Changes to a minibinder against a YbjQ family protein

The target is a YbjQ family protein from Ferrimicrobium sp.

Target sequence: MIVSTTCELPGYRIDRVVGPVFGLTVRSRNAFSQAGAGLKAMFGGELKGMTKNLEDSRAQVIERMQERATELGANAVVAFRFDTSEMGGDWTEICAYGTAVVATPVG

Starting binder sequence: SSEIERIIRKLSRLMKRVMRILDKYMPKIMKAIEKSDPSDPKFRRKVLKIFKPVKKVVSRAMRRMGFSESNIENLKKQVAEIFEEVLEALQ

In silico complex, binder last:
Amino acid sequence: MIVSTTCELPGYRIDRVVGPVFGLTVRSRNAFSQAGAGLKAMFGGELKGMTKNLEDSRAQVIERMQERATELGANAVVAFRFDTSEMGGDWTEICAYGTAVVATPVG
Amino acid sequence: SSEIERIIRKLSRLMKRVMRILDKYMPKIMKAIEKSDPSDPKFRRKVLKIFKPVKKVVSRAMRRMGFSESNIENLKKQVAEIFEEVLEALQ
Repeated sequence: MIVSTTCELPGYRIDRVVGPVFGLTVRSRNAFSQAGAGLKAMFGGELKGMTKNLEDSRAQVIERMQERATELGANAVVAFRFDTSEMGGDWTEICAYGTAVVATPVG
Repeated sequence: SSEIERIIRKLSRLMKRVMRILDKYMPKIMKAIEKSDPSDPKFRRKVLKIFKPVKKVVSRAMRRMGFSESNIENLKKQVAEIFEEVLEALQ
């Protein structure tokens, strides 16, 4: 699935807008320096299914966003944004979002 | 077209508002999850109750911005799927 940070999709014409899509995950804010001592006590170590590094988390949220776009019948996402947010304490929220569209090649 | 571009810009504004809503609620949600016992048979129900207001607030924001009920239902579904994925990762 094609993802663009702009409202345009080079080489394609946007035929219709399908709707908003996003993917989101959470991770320990200080996995390396503060080891999430409270997190370890709660879950016996690292949380299953959550990633330790930013690149894995970025790929995960983008994939979730793309899966939701596909479910809605879209073939592309435009106006893509990637955002991180501190949630206080030990957690960081990581989110990918955009506008799911149907686009066809031009030309 | 300018109509498609206008719709995309409106959705971008919506998603910024949704992120602000999530930023407000997610710390409380994660704190409640940290205090919960995953082996508790009521764990899933308890966490899902904490997520309920998020879906309501997002729905209300979308209606105020004039989004269709179909779009509102689809975004609520995405929010619910995220909560299910977080719960599954914790078990």

Every structure and every verdict on binding here comes from a computed prediction of the interface, not from measurement.

Round 1 makes the change L11S in the binder's first helix. Bearing it, the binder is predicted to bind the target more strongly. The leucine lay against target G19, P20 and T99, whereas the serine touches only T99 and hydrogen-bonds to it. A small polar side chain that can pair with the threonine seems to suit this spot better than a larger, greasy one. L11S is carried forward in the running best.

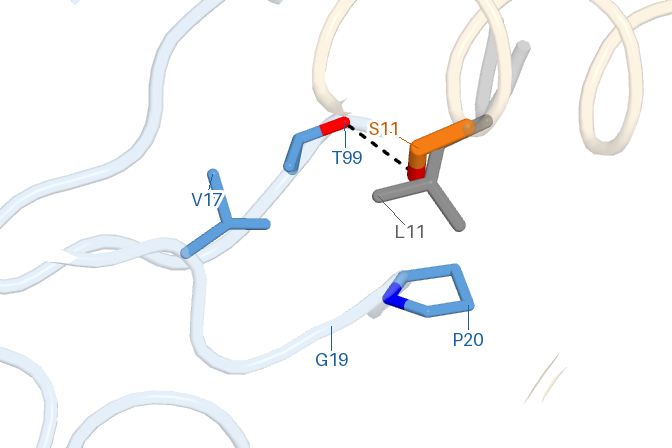
L11S, with the old side chain in gray, the new one in orange and target V17, G19, P20 and T99 in blue. Here and below, any dashes link polar atoms that lie close in one sampled model; the text follows the consensus of the predictions, so the two can differ.

Round 2 tries S11K, which is predicted to underperform the running best by a wide margin. The lysine gives up the hydrogen bond to target T99 and rests on target V17 instead, while binder L14 loses target P20. A long, charged side chain probably cannot fit where serine does. S11 stays.

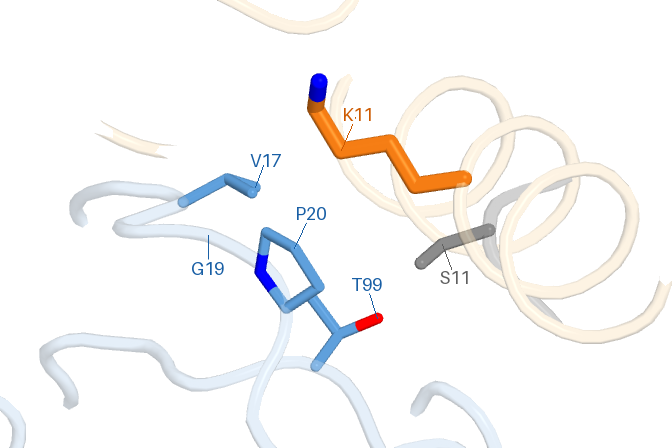
S11K, near target V17, G19, P20 and T99.

In round 3, with M15W in the first helix, the modelled complex forms far less readily. The methionine sat against target P20, F22 and Y97. Tryptophan keeps these, adds target V21 and hydrogen-bonds to the backbone of target G98. The contacts alone do not explain the loss, though the rigid ring may be too bulky for a site that flexible methionine fills comfortably. M15 stays.

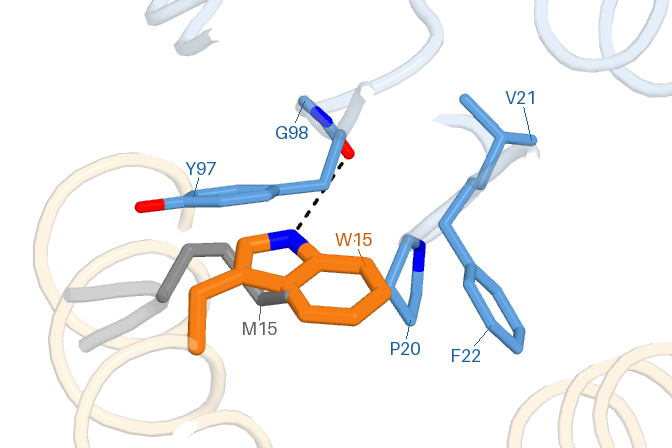
M15W, with target P20, V21, F22, Y97 and G98.

Round 4 brings M26N, further along the same helix, and the binder is expected to bind less strongly. Asparagine still touches target M87 and gains a hydrogen bond to target E93, but neighbouring binder P27 loses its contact with M87. The new polar bond apparently does not repay the loss of a long nonpolar side chain. M26 is kept.

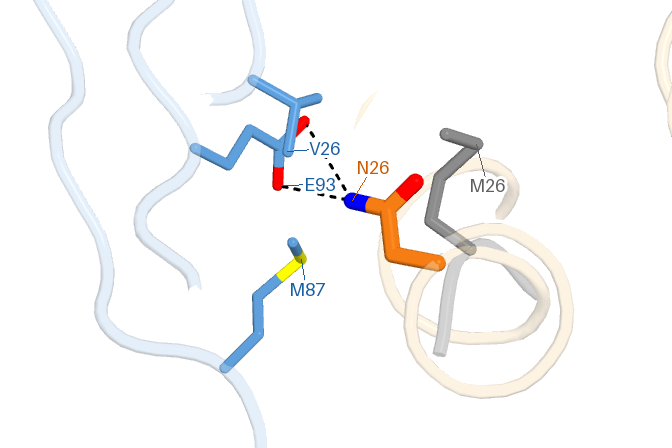
M26N, with target V26, M87 and E93.

Round 5 pairs E34A/F67P, and in the prediction this falls far behind the running best. Binder E34, in the first helix, leaned on target W91 and hydrogen-bonded to it, while binder F67, in a loop, only grazed target P20. Neither replacement keeps a lasting hold on the target. Lost contacts or a loop reshaped by proline could be responsible, and the two changes cannot be separated. Both are dropped.

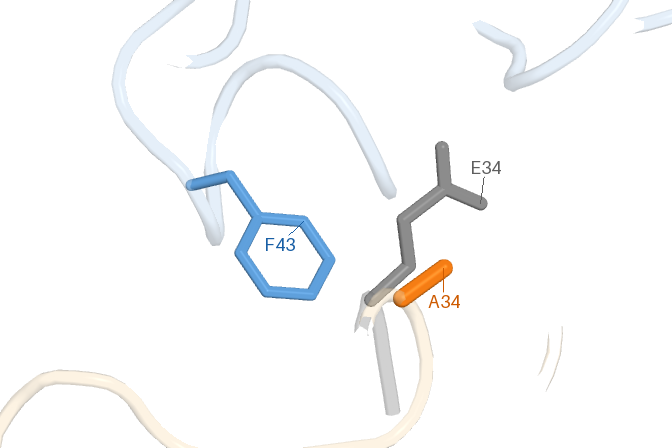
E34A, with the old binder laid onto the new pose and target F43 drawn.

Upon N74P in round 6, in the binder's third helix, the complex is predicted to form about as readily. Proline touches target L72 just as asparagine did. Elsewhere, binder E88 gains a salt bridge to target R64, while binder L14 and I82 lose target P20 and L24, respectively. The gains and losses may cancel. The running best is unchanged.

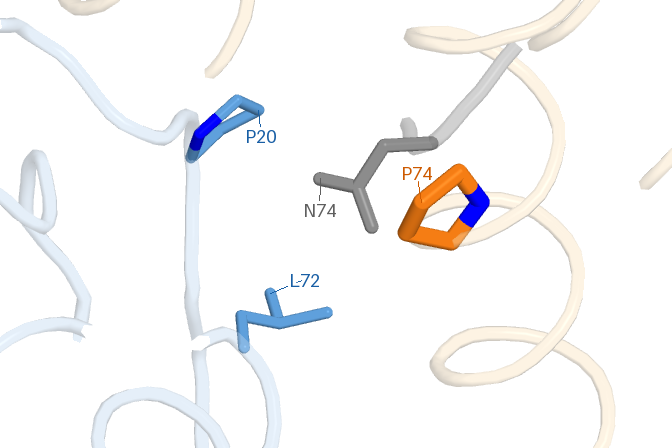
N74P, near target P20 and L72.

Round 7 tests L14M in the first helix, and the binder's predicted grip weakens. Leucine rested against target P20, but methionine finds no steady partner. Binder Q78 also loses its hydrogen bond to the backbone of target P20, and binder V79 leaves target F22. Leucine's shape may help seat both helices on this strand. L14 stays.

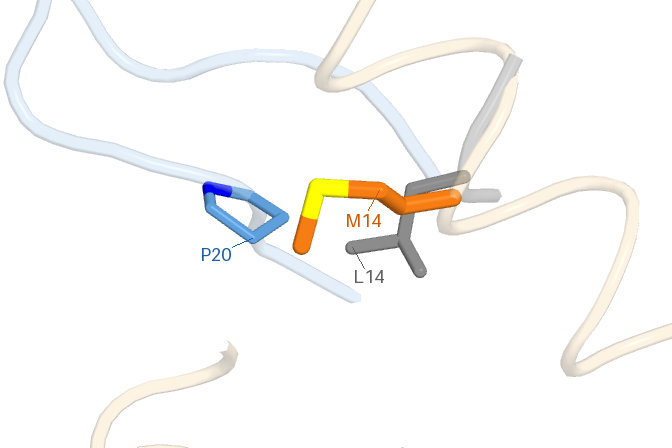
L14M, beside target P20.

Round 8 combines Q78A/V79I in the third helix, and the pair is computed to underperform the running best. Binder Q78 hydrogen-bonded to the backbone of target P20 and F22 and touched target V21, F22 and R68. Alanine retains only the touch on F22. Isoleucine at binder position 79 meets target F22 as valine did. The lost backbone bonds are a plausible cause, but neither change is tested alone. Neither is kept.

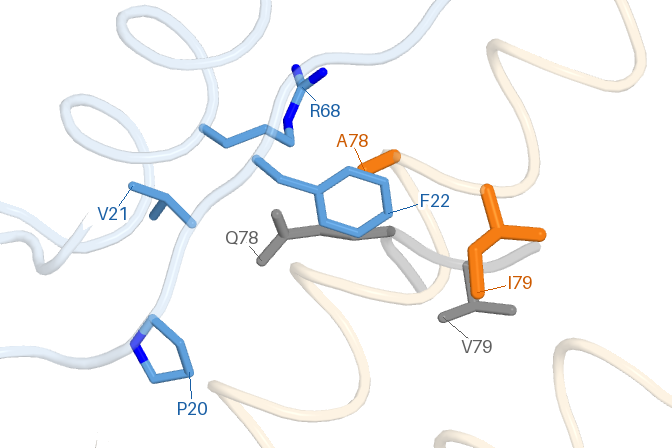
Q78A/V79I, with target P20, V21, F22 and R68.

With L14V in round 9, the predicted complex forms much less readily. Valine, like methionine before it, fails to keep leucine's contact with target P20. It is shorter and less at home in a helix, which may explain the heavier penalty. Being hydrophobic does not appear to be enough here, and L14 stays again.

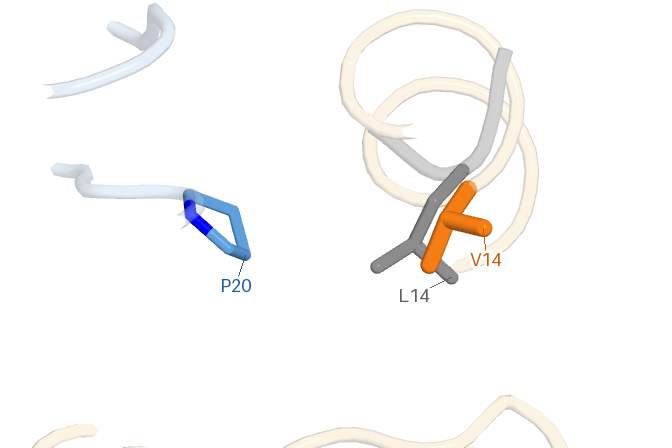
L14V, beside target P20.

Round 10 introduces A89I near the end of the third helix, and the binder is predicted to bind with much the same strength. Alanine touched target W91, and isoleucine touches target V26 instead. One nonpolar contact replaces another, seemingly an even trade. The change is not adopted.

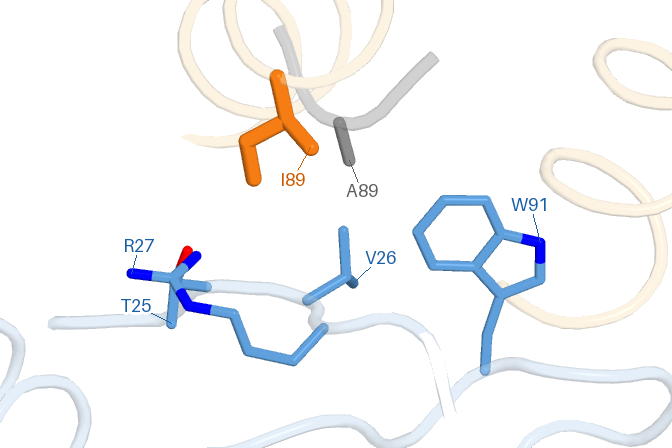
A89I, with target T25, V26, R27 and W91.

Round 11 tries M19Q in the first helix, which roughly matches the running best in the prediction. Methionine lay against target C95 and Y97. Glutamine keeps Y97, loses C95 and hydrogen-bonds to target D83. This position seems to straddle nonpolar and polar surface, so either side chain finds a partner. M19 remains.

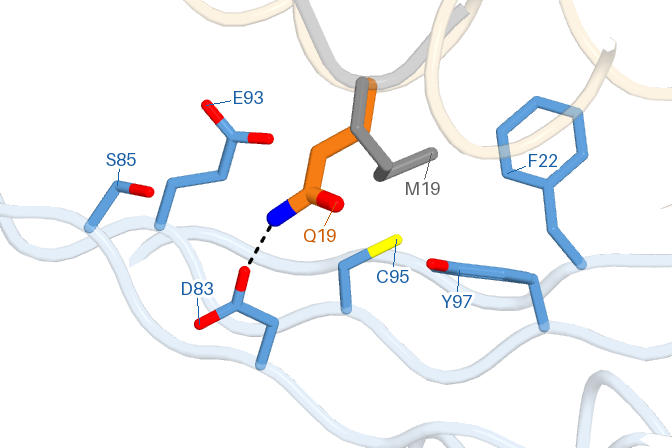
M19Q, with target D83, C95 and Y97 among the residues drawn.

Upon L22N in round 12, also in the first helix, the modelled complex forms less readily. Leucine only brushed target L24 and E93, whereas asparagine hydrogen-bonds to E93. The contacts do not account for the decline, though leucine may support the helix better. As in round 4, a new bond to target E93 brings no net benefit. L22 is kept.

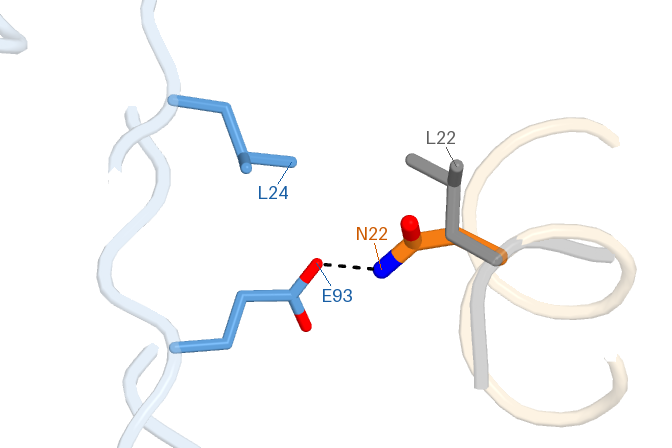
L22N, near target L24 and E93.

Round 13 joins D23R/E85I, and the binder bearing both is predicted to bind more strongly. In the first helix, binder D23 sat near the like-charged target E93, whereas arginine forms a salt bridge with target D83 and touches target S85. In the third helix, binder E85 had a salt bridge to target R64 and a hydrogen bond to target T25. Isoleucine gives up those bonds but lies against both residues and adds target L24. Better charge matching and extra nonpolar contact could each help, and their shares are unknown. Both changes enter the running best.

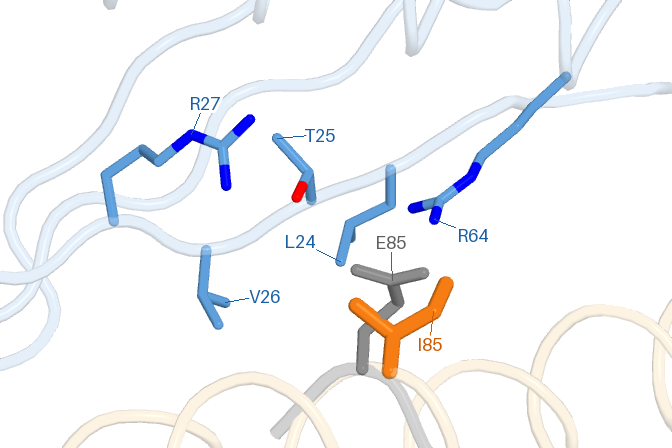
E85I, with target L24, T25, V26, R27 and R64.

Round 14 makes S70Q in the third helix, and its computed standing is about level with the running best. Neither serine nor glutamine keeps in contact with the target, so the interface probably takes little notice. S70 stays.

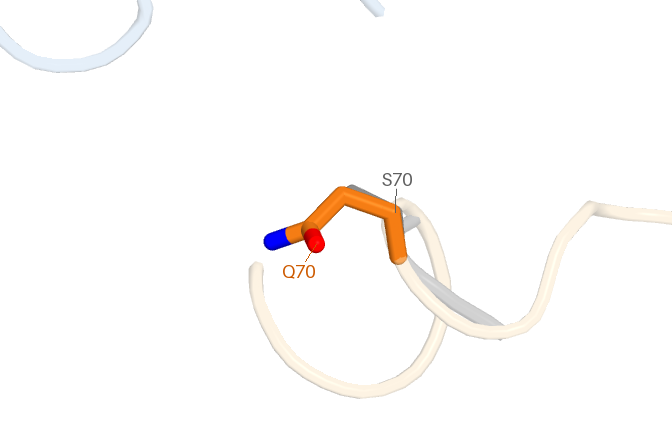
S70Q, with no target residue close enough to be drawn.

With I4E in round 15, near the start of the first helix, the complex is expected to form about as readily. Isoleucine touched target I14 and D15, and glutamate touches target I14 and V17. At this edge of the interface, the charged tip can presumably stay in water while the stem makes contact. I4 is retained.

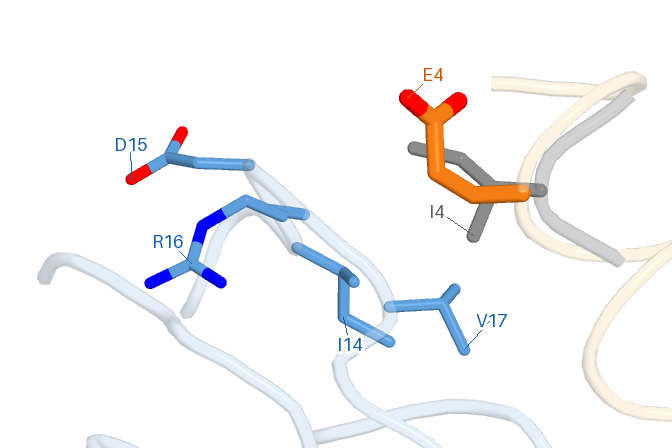
I4E, with target I14, D15, R16 and V17.

Round 16 tests P27R in the first helix, and predicted binding strength is essentially unchanged. Arginine keeps proline's contact with target M87 and adds hydrogen bonds to target S85 and the backbone of target E86. Meanwhile binder E34 loses its bond to target W91, and binder I85 loses target L24, which may offset the gains. P27 stays.

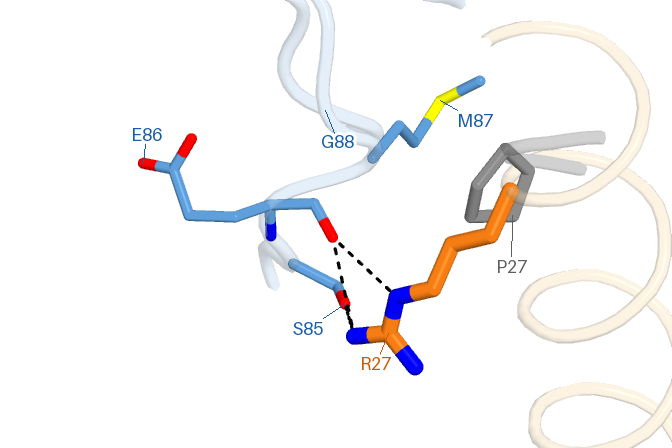
P27R, with target S85, E86, M87 and G88.

Round 17 combines S11P/E34L, which is predicted to trail the running best badly. Proline touches target P20 and T99 but lacks serine's hydrogen bond to T99, and it may distort the helix. Leucine replaces glutamate's hydrogen bond to target W91 with contacts to target Q34, A35, L39 and W91. Binder I4 also loses target I14 and D15, suggesting a shifted pose. Either change could be to blame, and both are discarded.

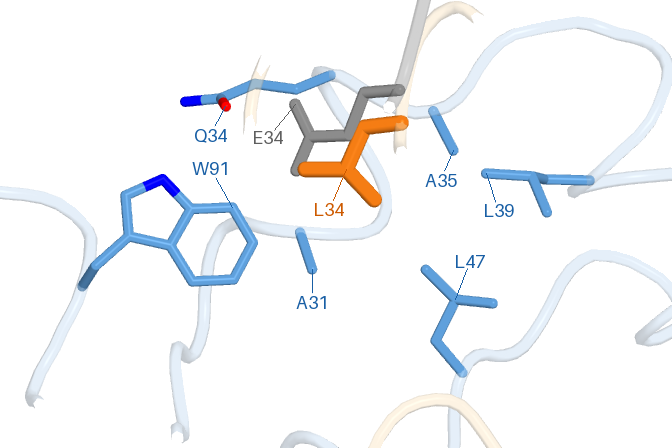
E34L, with the old binder laid onto the new pose and target Q34, A35, L39 and W91 among the residues drawn.

Upon M26S in round 18, the modelled complex forms less readily. Serine still touches target M87, but binder P27 loses that residue, as it did with M26N, and binder V86 loses target V26. Both short polar replacements point to methionine's length and greasiness as what supports this patch. M26 stays.

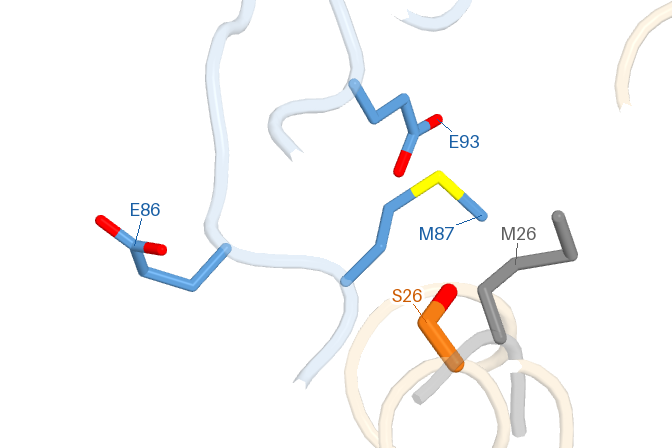
M26S, with target E86, M87 and E93.

Round 19 pairs M15S/L75W, and the binder is predicted to bind far less strongly. Serine keeps target F22 and Y97 but no longer reaches target P20. In the third helix, tryptophan meets target F22 as leucine did, while binder V79 loses F22. An underfilled site at binder position 15, crowding at 75, or both could explain the drop. Neither change is kept.

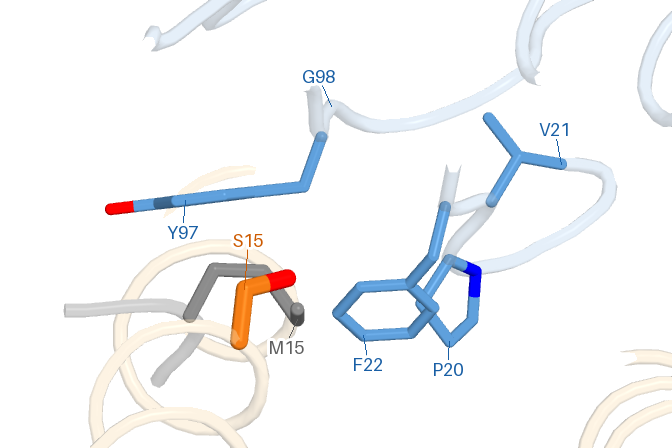
M15S, with target P20, V21, F22, Y97 and G98.

The best design overall is the one from round 13, carrying L11S/D23R/E85I. It is predicted to bind far better than the starting binder, and its interface is modelled with confidence.

Final binder sequence: SSEIERIIRKSSRLMKRVMRILRKYMPKIMKAIEKSDPSDPKFRRKVLKIFKPVKKVVSRAMRRMGFSESNIENLKKQVAEIFEIVLEALQ

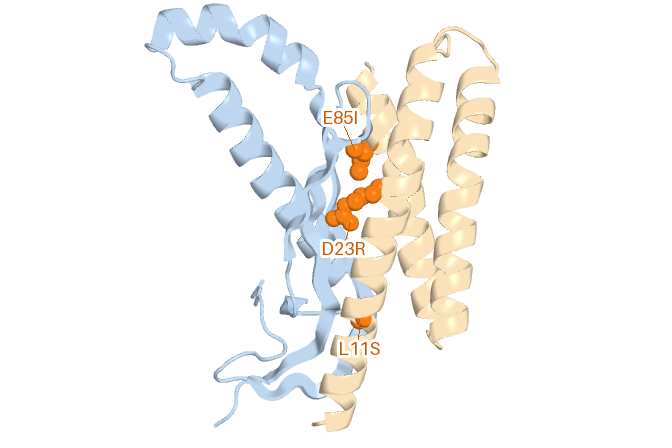
The whole final complex, with the target pale blue, the binder pale orange and the side chains that differ from the start as orange spheres.

The predictions favor a binder that lays two helices across the target's strands and covers target P20, F22 and Y97 with nonpolar side chains of closely matched size. Leucine is preferred at binder position 14 and methionine at 15, while binder L75, V79 and I82 gather around target F22. Further along, the predictions favor keeping binder L22, and the long nonpolar M26 against target M87.

Polar groups appear useful where they have a well-placed partner. The clearest case is a small serine at binder position 11, bonded to target T99. Binder Q78, which bonds to the target backbone, and R23 and I85, which meet target D83 and L24 respectively, are also favored, though they were changed only in pairs. Binder positions 4, 19, 27, 70, 74 and 89 tolerate the replacements tried.

The predictions argue against lysine at binder position 11, methionine or valine at 14, tryptophan at 15, and short polar residues at 22 or 26. Proline at binder position 11 and the removal of E34 are suspect but never isolated. On this target, an added hydrogen bond is not expected to make up for a side chain that fits its site less well.